# Fitting a minibinder to a YdhG-like protein

A proline, set between a serine and two glutamates, marked the site we are going to look at. It belonged to a YdhG-like domain-containing protein from Neolewinella, and its surroundings mixed hydrophobic side chains with many acidic ones.

The target sequence: MEEIDSLYDNLPEEERIISTILRELIRETIPDCREKISWGAPFYYGRKSICFVWPASIPWGKLTSGVALGFTRGRELDHEGFLQFGDRKIIGRHIFISPEEIDVEQIVRLLQSASALDKK

The starting 90-residue minibinder: MINLEEYLKMVLENFPVNAKIRRLIKLIILVYREYPELPKDSKLRKELKEVIKRVVKQFNEALSETGDKKLKKFAISEEKVEEWLEEADQ

Here is the predicted structure of the unmutated complex.
Amino acid sequence: MEEIDSLYDNLPEEERIISTILRELIRETIPDCREKISWGAPFYYGRKSICFVWPASIPWGKLTSGVALGFTRGRELDHEGFLQFGDRKIIGRHIFISPEEIDVEQIVRLLQSASALDKK
Amino acid sequence: MINLEEYLKMVLENFPVNAKIRRLIKLIILVYREYPELPKDSKLRKELKEVIKRVVKQFNEALSETGDKKLKKFAISEEKVEEWLEEADQ
């Protein structure tokens, strides 16, 4: 809690705002998930890793701007083309440049699907 | 005179809203708190204004979807959203 708040306070404003919105959506949609800093960025766990939020300013995320919302079993989700995989076999992500790009209903549906997948 | 945050907290605390409405309320409050903290001329502040307007529309739609006549009364007009945002600009 306090660790993630501190991490976000040090981000550029655009990254902090997008990250904060995504964090709220994740915690409200999957209230039983556990939030933990893993490899420098917030990860969200049920039985296993479900999703993560990776602002560009945190190293090792392979993005130059914005904030990634990633799903560790993204290939197994019905994401309707929302997630990008690059060279990754299973991990998919979407990079948001602006808070206006966040489609709440789409994100909530995807989070619900990811949570259900984790519980199988 | 209450503001947007106080209004939504009143709804959340005093009426049995479903999970969708609860999420939308909490999101609106989150963004509304951030809005006045950004520089008045900033692109990001303008973007947050549009986010608030859009999520309030989603909140209104979610209220209507319940079929609950008492809850429908809490829908927020575009005009009222603009008034509350103008108050936050001061």
């Amino acid at each position: 809690m306090e660790e993630i708040d501190s991490l976000y306070d040090n981000l550029p404003e655009e990254e902090r705002i997008i990250s904060t919105i995504l964090r709220e959506l994740i915690r409200e949609t999957i209230p039983d998930c556990r939030e933990k800093i893993s490899w420098g960025a917030p990860f969200y766990y049920g039985r296993k890793s479900i999703c993560f939020v990776w602002p560009a300013s945190i190293p090792w995320g392979k993005l130059t701007s914005g904030v990634a919302l990633g799903f560790t079993r993204g290939r197994e989700l019905d994401h309707e083309g929302f997630l990008q995989f690059g060279d990754r076999k299973i991990i998919g992500r979407h990079i948001f440049i602006s808070p206006e790009e966040i489609d709440v209903e789409q994100i909530v549906r995807l989070l619900q699907s990811a949570s259900a997948l984790d519980k199988k | 005179m209450i503001n947007l945050e106080e209004y939504l907290k009143m709804v959340l605390e005093n009426f049995p809203v479903n999970a969708k409405i609860r999420r939308l309320i909490k999101l609106i409050i989150l963004v509304y708190r951030e809005y006045p903290e950004l520089p008045k001329d900033s692109k990001l502040r303008k973007e947050l204004k549009e986010v608030i307007k859009r999520v309030v529309k989603q909140f209104n739609e979610a209220l209507s979807e319940t079929g609950d006549k008492k809850l429908k009364k809490f829908a927020i007009s575009e005009e009222k959203v603009e008034e509350w945002l103008e108050e936050a600009d001061q």

The binder faced the site with its second and third helices. Every structure and every change in binding you will meet was computed by a model, not observed in an experiment. Replacements were always in the binder, and each mutant was built from and compared with the best design so far.

## 1. Position 55

We began with V55→A, in the third helix, where valine only grazed the target's V104. The mutant ranked worse. Alanine made no lasting contact, although the binder's K20 now lay against the target's E105. Losing even that marginal hydrophobic touch may have mattered in this setting.

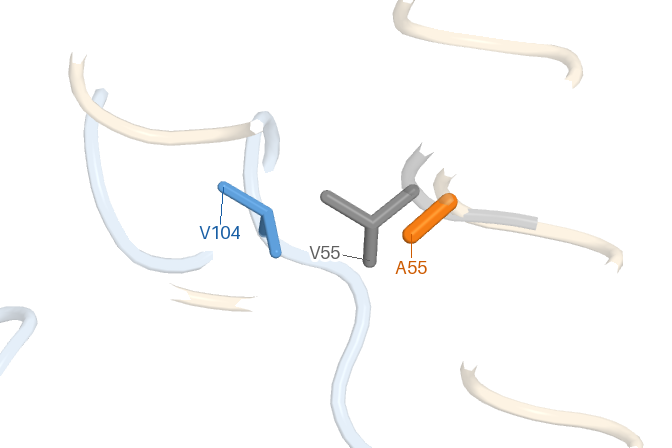
V55→A near the target's V104, with the old side chain in gray, the new one in orange and target residues in blue. The close-ups each come from a single predicted structure, whose polar contacts are dashed; the text follows the consensus of the predictions, so the two can differ.

## 2. Position 38

L38→H changed a loop leucine that just brushed the target's E13. Predicted affinity decreased sharply, and the model could not place the binder reliably. So faint a contact hardly explained this; perhaps leucine also helped shape the loop.

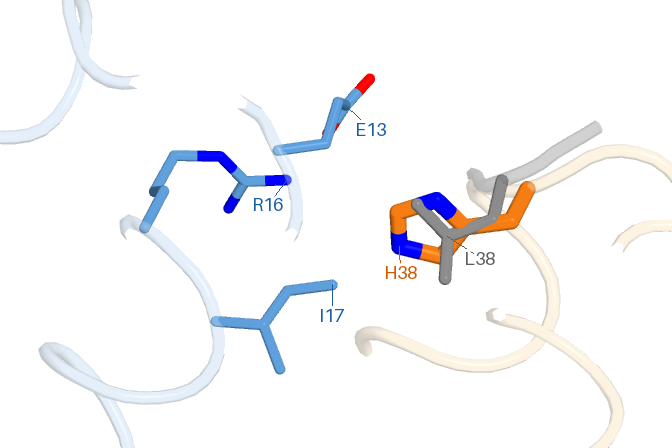
L38→H with the target's E13, R16 and I17.

## 3. Position 83

E83→K reversed a charge in the fifth helix, where glutamate had no steady contact with the target. The replacement was predicted to be tolerated, ranking about the same, and was not kept. Lysine made no contact either, so the charge was probably too remote to matter.

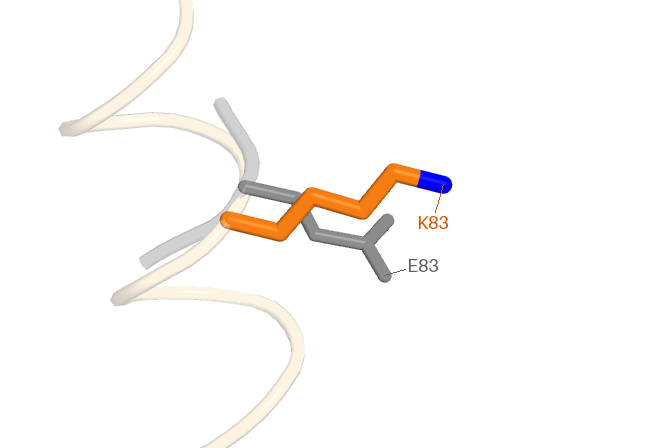
E83→K, with no target residue near enough to draw.

## 4. Positions 22, 26, 30 and 47

Next came R22→Y, K26→L, L30→M and E47→D together. On the target, R22 had grazed E28, K26 had formed a salt bridge with it, and L30 had rested on T20, I21 and E24. The binder's E47 had hydrogen-bonded to S98 while pressing against the like-charged E100.

The mutant ranked far worse, and its pose changed. Y22 hydrogen-bonded to the target's E105, L26 brushed V104 and E105, M30 met I21, E24 and L25, and D47 paired with R16. Removing both positive charges near E28 may have released an anchor, though no replacement was tested alone.

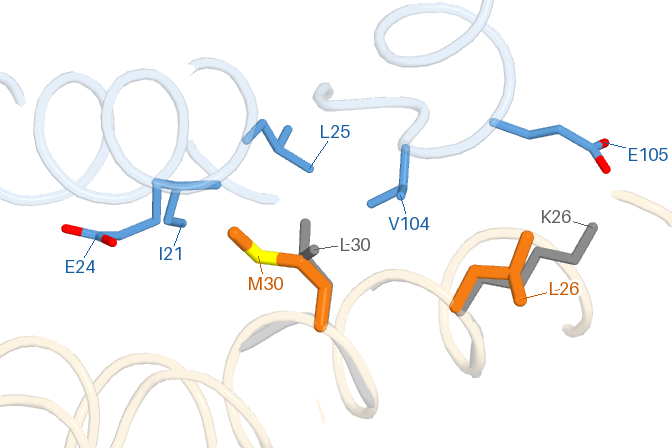
L30→M and K26→L with the target's I21, E24, L25, V104 and E105, the old binder laid onto the new pose.

## 5. Positions 23, 27 and 47

Now consider R23→I, L27→A and E47→S. Arginine had leaned on the target's E28 and V108, leucine on I21 and V104, and glutamate had sat between S98 and E100. The combination was expected to enhance affinity, and all three replacements were carried forward.

I23 covered the target's E28, T29 and V108, while A27 only skimmed L25 and V104. S47 hydrogen-bonded to both the backbone and side chain of E100. The binder's K20, L38 and V55 settled closer to the target, although its E50 left E100. Trading charge repulsion for hydrogen bonds plausibly helped, but the credit belonged to the set.

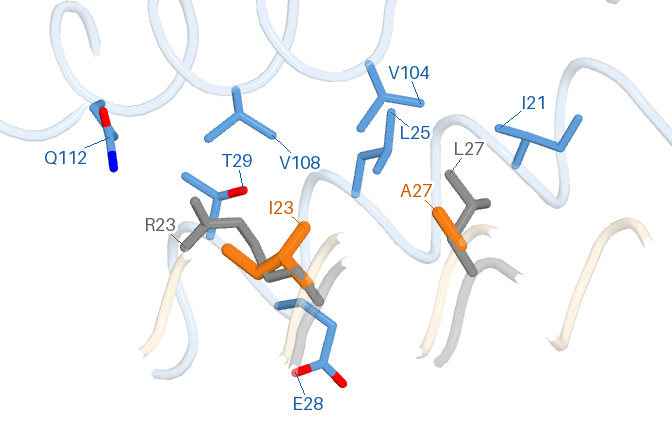
R23→I and L27→A among the target's I21, L25, E28, T29, V104 and V108.

## 6. Position 31

V31→A shortened a second-helix side chain that rested on the target's I21. The mutant was inferior by the score. Alanine no longer reached the target, which suggested that covering this hydrophobic isoleucine was worthwhile.

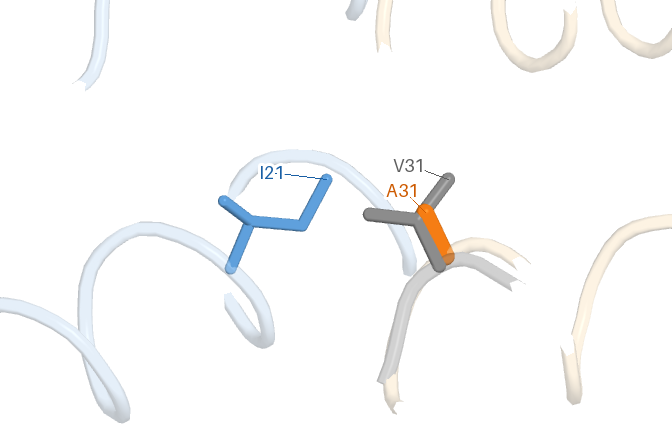
V31→A beside the target's I21.

## 7. Positions 31, 47 and 58

V31→F, S47→W and Q58→K came together. Valine had touched the target's I21, serine had bonded to E100, and glutamine had hydrogen-bonded to D103 while lying against E105. The set was predicted to be severely damaging, and no trustworthy pose emerged. Two large rings may have crowded the interface, but their effects could not be separated from the lysine's.

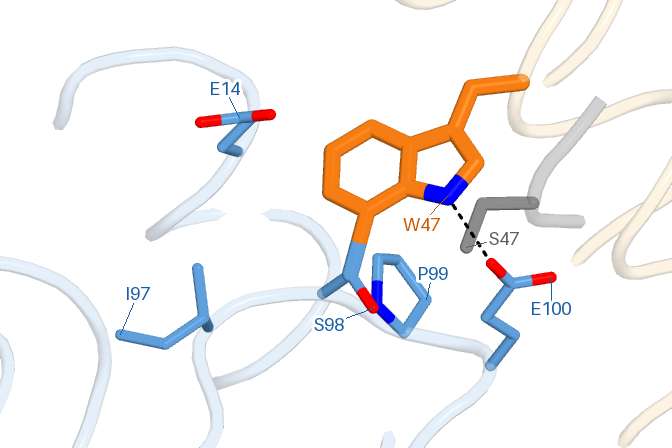
S47→W with the target's E14, S98, P99 and E100.

## 8. Positions 20, 23, 44 and 47

This mutant combined K20→R, I23→V, L44→M and S47→D. On the target, lysine had paired with E105, isoleucine had covered E28, T29 and V108, leucine had spanned E13, E14, I17 and P99, and serine had bonded to E100. Predicted affinity decreased greatly.

R20 kept the salt bridge, but V23 retained only V108, M44 lost E13, and the binder's L48 left the target's I17. D47 hydrogen-bonded to S98, yet placed a negative charge near the target's E14 and E100. Repulsion and thinner packing probably both contributed.

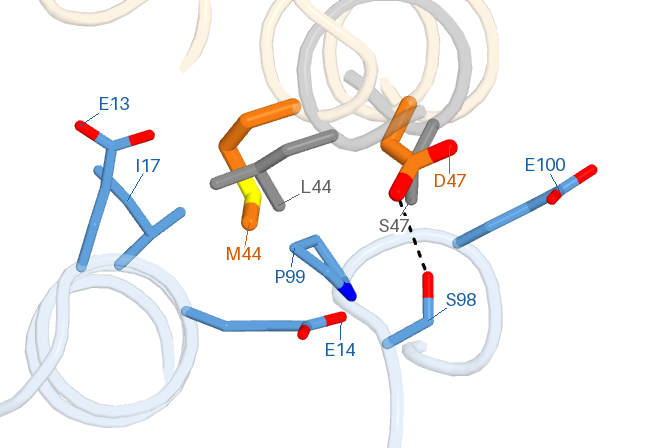
L44→M and S47→D with the target's E13, E14, I17, S98, P99 and E100.

## 9. Positions 20, 24, 46 and 55

Here we had K20→R, L24→A, K46→E and V55→A. K20 had paired with the target's E105, L24 and V55 had both rested on V104, and K46 had made no steady contact. The mutant ranked better and became the best design so far, with all four replacements kept.

R20 preserved the salt bridge, A24 and E46 stood clear of the target, and A55 grazed V104. Elsewhere the binder's S47 reached P99, R54 reached D103, and Q58 hydrogen-bonded to the backbone of E105. Smaller side chains may have let the third helix settle closer. Notice that V55→A had ranked worse alone in the starting design: either its context mattered or the other replacements outweighed it.

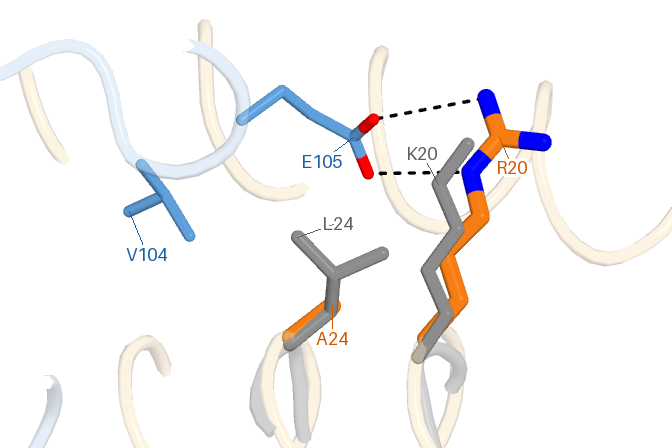
K20→R and L24→A near the target's V104 and E105.

## 10. Positions 20, 22 and 38

R20→I, R22→H and L38→Q followed. The arginines had formed salt bridges with the target's E105 and E28, respectively, and leucine had lain against E13 and I17. The set was expected to reduce affinity substantially.

I20 lost contact, H22 hydrogen-bonded to E28, and Q38 bonded to E13 but left I17. The binder's K26 also lost its bridge to E28, and its E34 approached the like-charged E13, although R54 gained a bridge to D103. The new bonds apparently could not repay the lost charge pairs and packing.

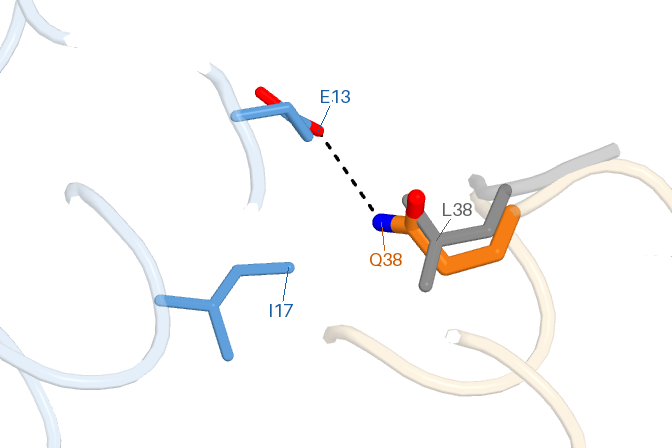
L38→Q with the target's E13 and I17.

## 11. Position 20

R20→I was then tried alone, on the arginine paired with the target's E105. It ranked worse, though less severely than the preceding mutant. Isoleucine merely brushed the target's V108 and Q112. We could infer that the positive charge was useful, and that R22→H, L38→Q or both had added to the earlier loss.

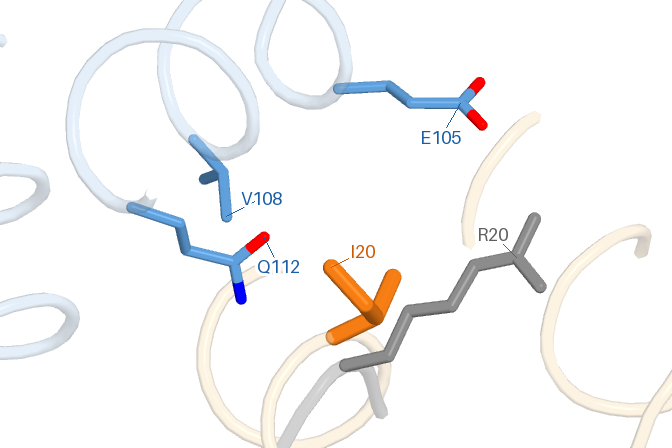
R20→I with the target's E105, V108 and Q112.

## 12. Position 47

S47→L replaced the serine that touched the target's P99 and hydrogen-bonded to E100. By the score, this mutant was far inferior. Leucine lay against E100 but, lacking a hydroxyl, could not keep those bonds. This spot seemed to suit a small, uncharged hydrogen-bond donor.

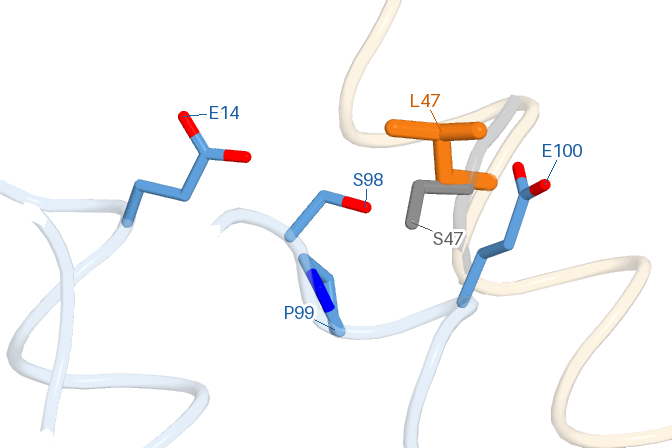
S47→L with the target's E14, S98, P99 and E100.

## 13. Position 51

V51→F enlarged a third-helix residue that sat on the target's P99 and E100. The replacement was predicted to be advantageous and was carried forward.

The ring touched the target's I21, P99, I102 and V104, apparently filling a hydrophobic hollow that valine could not span. The binder's E50 returned to E100, while S47 lost P99 and its bond to the E100 side chain, keeping the backbone bond.

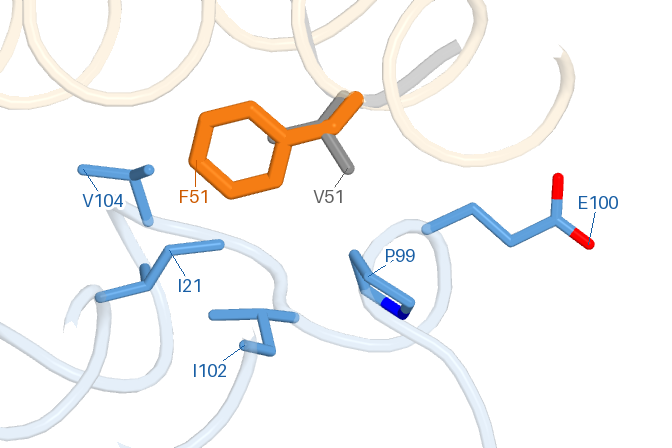
V51→F among the target's I21, P99, E100, I102 and V104.

## 14. Positions 27, 34, 54 and 58

Take next A27→G, E34→P, R54→K and Q58→N. On the target, alanine had skimmed L25 and V104, and glutamate had paired with R16 and touched I17. Arginine had hydrogen-bonded to the backbone of E100 and I102, and glutamine to D103 and the E105 backbone. The mutant ranked far worse.

G27 and P34 made no lasting contacts, K54 kept only the E100 bond, and N58 touched E105 without hydrogen bonding. The binder's L38 also left I17. Lost polar contacts probably hurt, and glycine and proline may have unsettled the second helix.

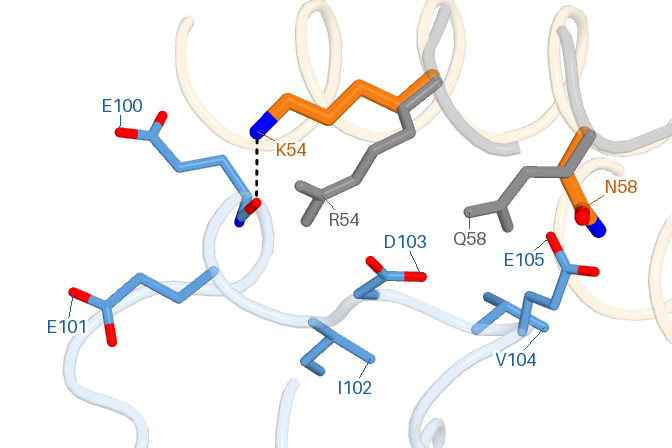
R54→K and Q58→N along the target's E100, I102, D103 and E105.

## 15. Positions 23, 47 and 54

I23→F, S47→D and R54→Y altered an isoleucine resting on the target's E28 and V108, a serine bonded to the E100 backbone, and an arginine bonded to the backbone of E100 and I102. Predicted affinity decreased steeply, with no dependable pose. Added bulk, charge repulsion and the loss of arginine's bonds were all possible causes.

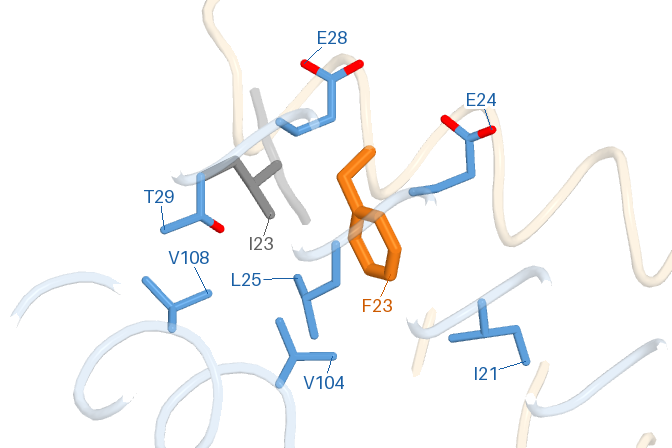
I23→F with the target's I21, L25, E28, T29, V104 and V108.

## 16. Positions 22, 30 and 44

R22→Y, L30→M and L44→F were made together. R22 had paired with the target's E28, L30 had covered T20, I21 and E24, and L44 had spanned E13, E14, I17 and P99. The combination was predicted to be highly damaging, and its placement was uncertain. The first two replacements had also appeared in mutant 4, casting suspicion on them without clearing F44.

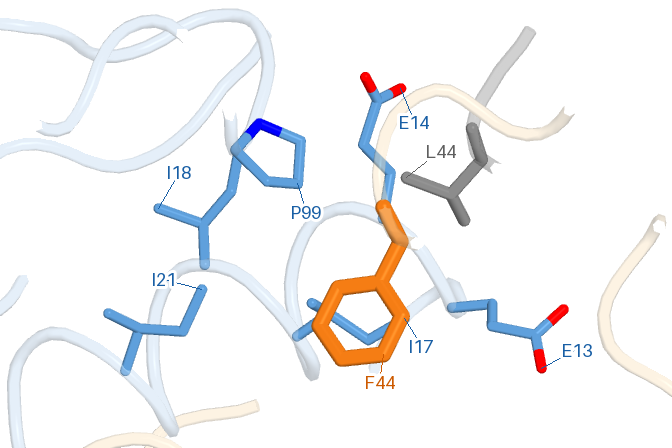
L44→F with the target's E13, E14, I17, I21 and P99, the mutant laid onto the earlier design's pose.

## 17. Positions 20, 23, 30 and 48

We turned to R20→A, I23→H, L30→I and L48→N. On the target, the old residues had met, respectively, E105; E28 and V108; T20, I21 and E24; and I17 and P99. This mutant ranked far worse, and the model settled on no convincing arrangement. Removing a salt bridge while making hydrophobic contact positions polar may have been too much.

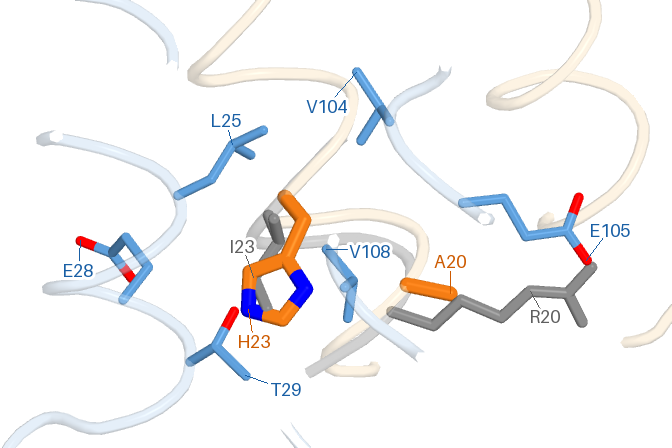
I23→H and R20→A with the target's L25, E28, T29, V104, E105 and V108.

## 18. Position 58

Q58→Y replaced the glutamine that hydrogen-bonded to the target's D103 and the backbone of E105. It was expected to reduce affinity. Tyrosine lay against V104 and E105 but made neither bond, and the binder's R20 lost its close packing with E105. Small gains at the binder's R22 and S47 apparently did not compensate.

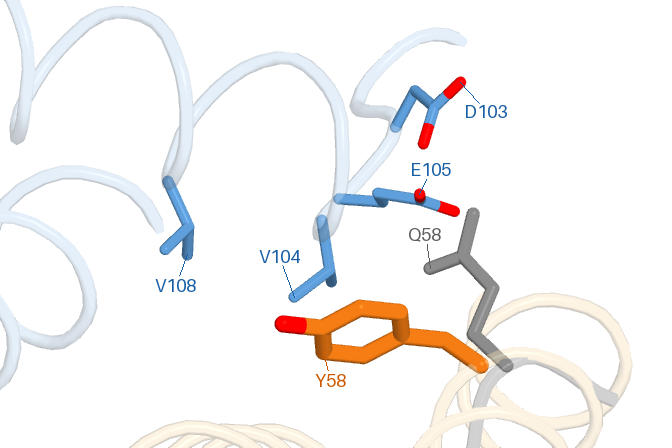
Q58→Y with the target's D103, V104, E105 and V108.

## What this target wanted

The best design overall was mutant 13, which ranked far better than the start and had a confidently predicted interface. It carried K20→R, R23→I, L24→A, L27→A, K46→E, E47→S, V51→F and V55→A.

Its sequence: MINLEEYLKMVLENFPVNARIRIAIKAIILVYREYPELPKDSKLRESLKEFIKRAVKQFNEALSETGDKKLKKFAISEEKVEEWLEEADQ

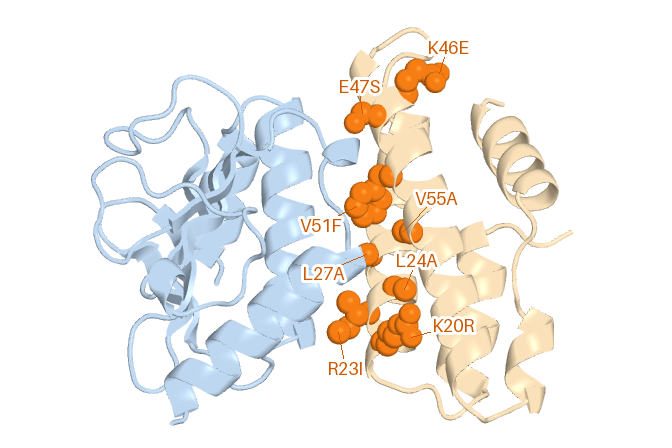
The final complex, with the target in pale blue, the binder in pale orange and side chains that differ from the start as orange spheres.

The predictions favored a hydrophobic center: the binder's F51 among the target's I21, P99, I102 and V104, and V31 against I21. Leucines at binder positions 30, 38, 44 and 48 extended that cover over I17, I21 and P99, while I23 reached V108.

Around the center, they favored matched polar groups. The binder's R20 faced the target's E105, R22 and K26 faced E28, and E34 faced R16. Serine at 47, arginine at 54 and glutamine at 58 supplied hydrogen bonds along the target's stretch from E100 to E105.

Single replacements argued against shrinking binder position 31, removing the charge at 20, or placing histidine at 38, leucine at 47 or tyrosine at 58. Combined replacements, less conclusively, argued against an acid at 47 and against giving up the positive charges facing the target's E28.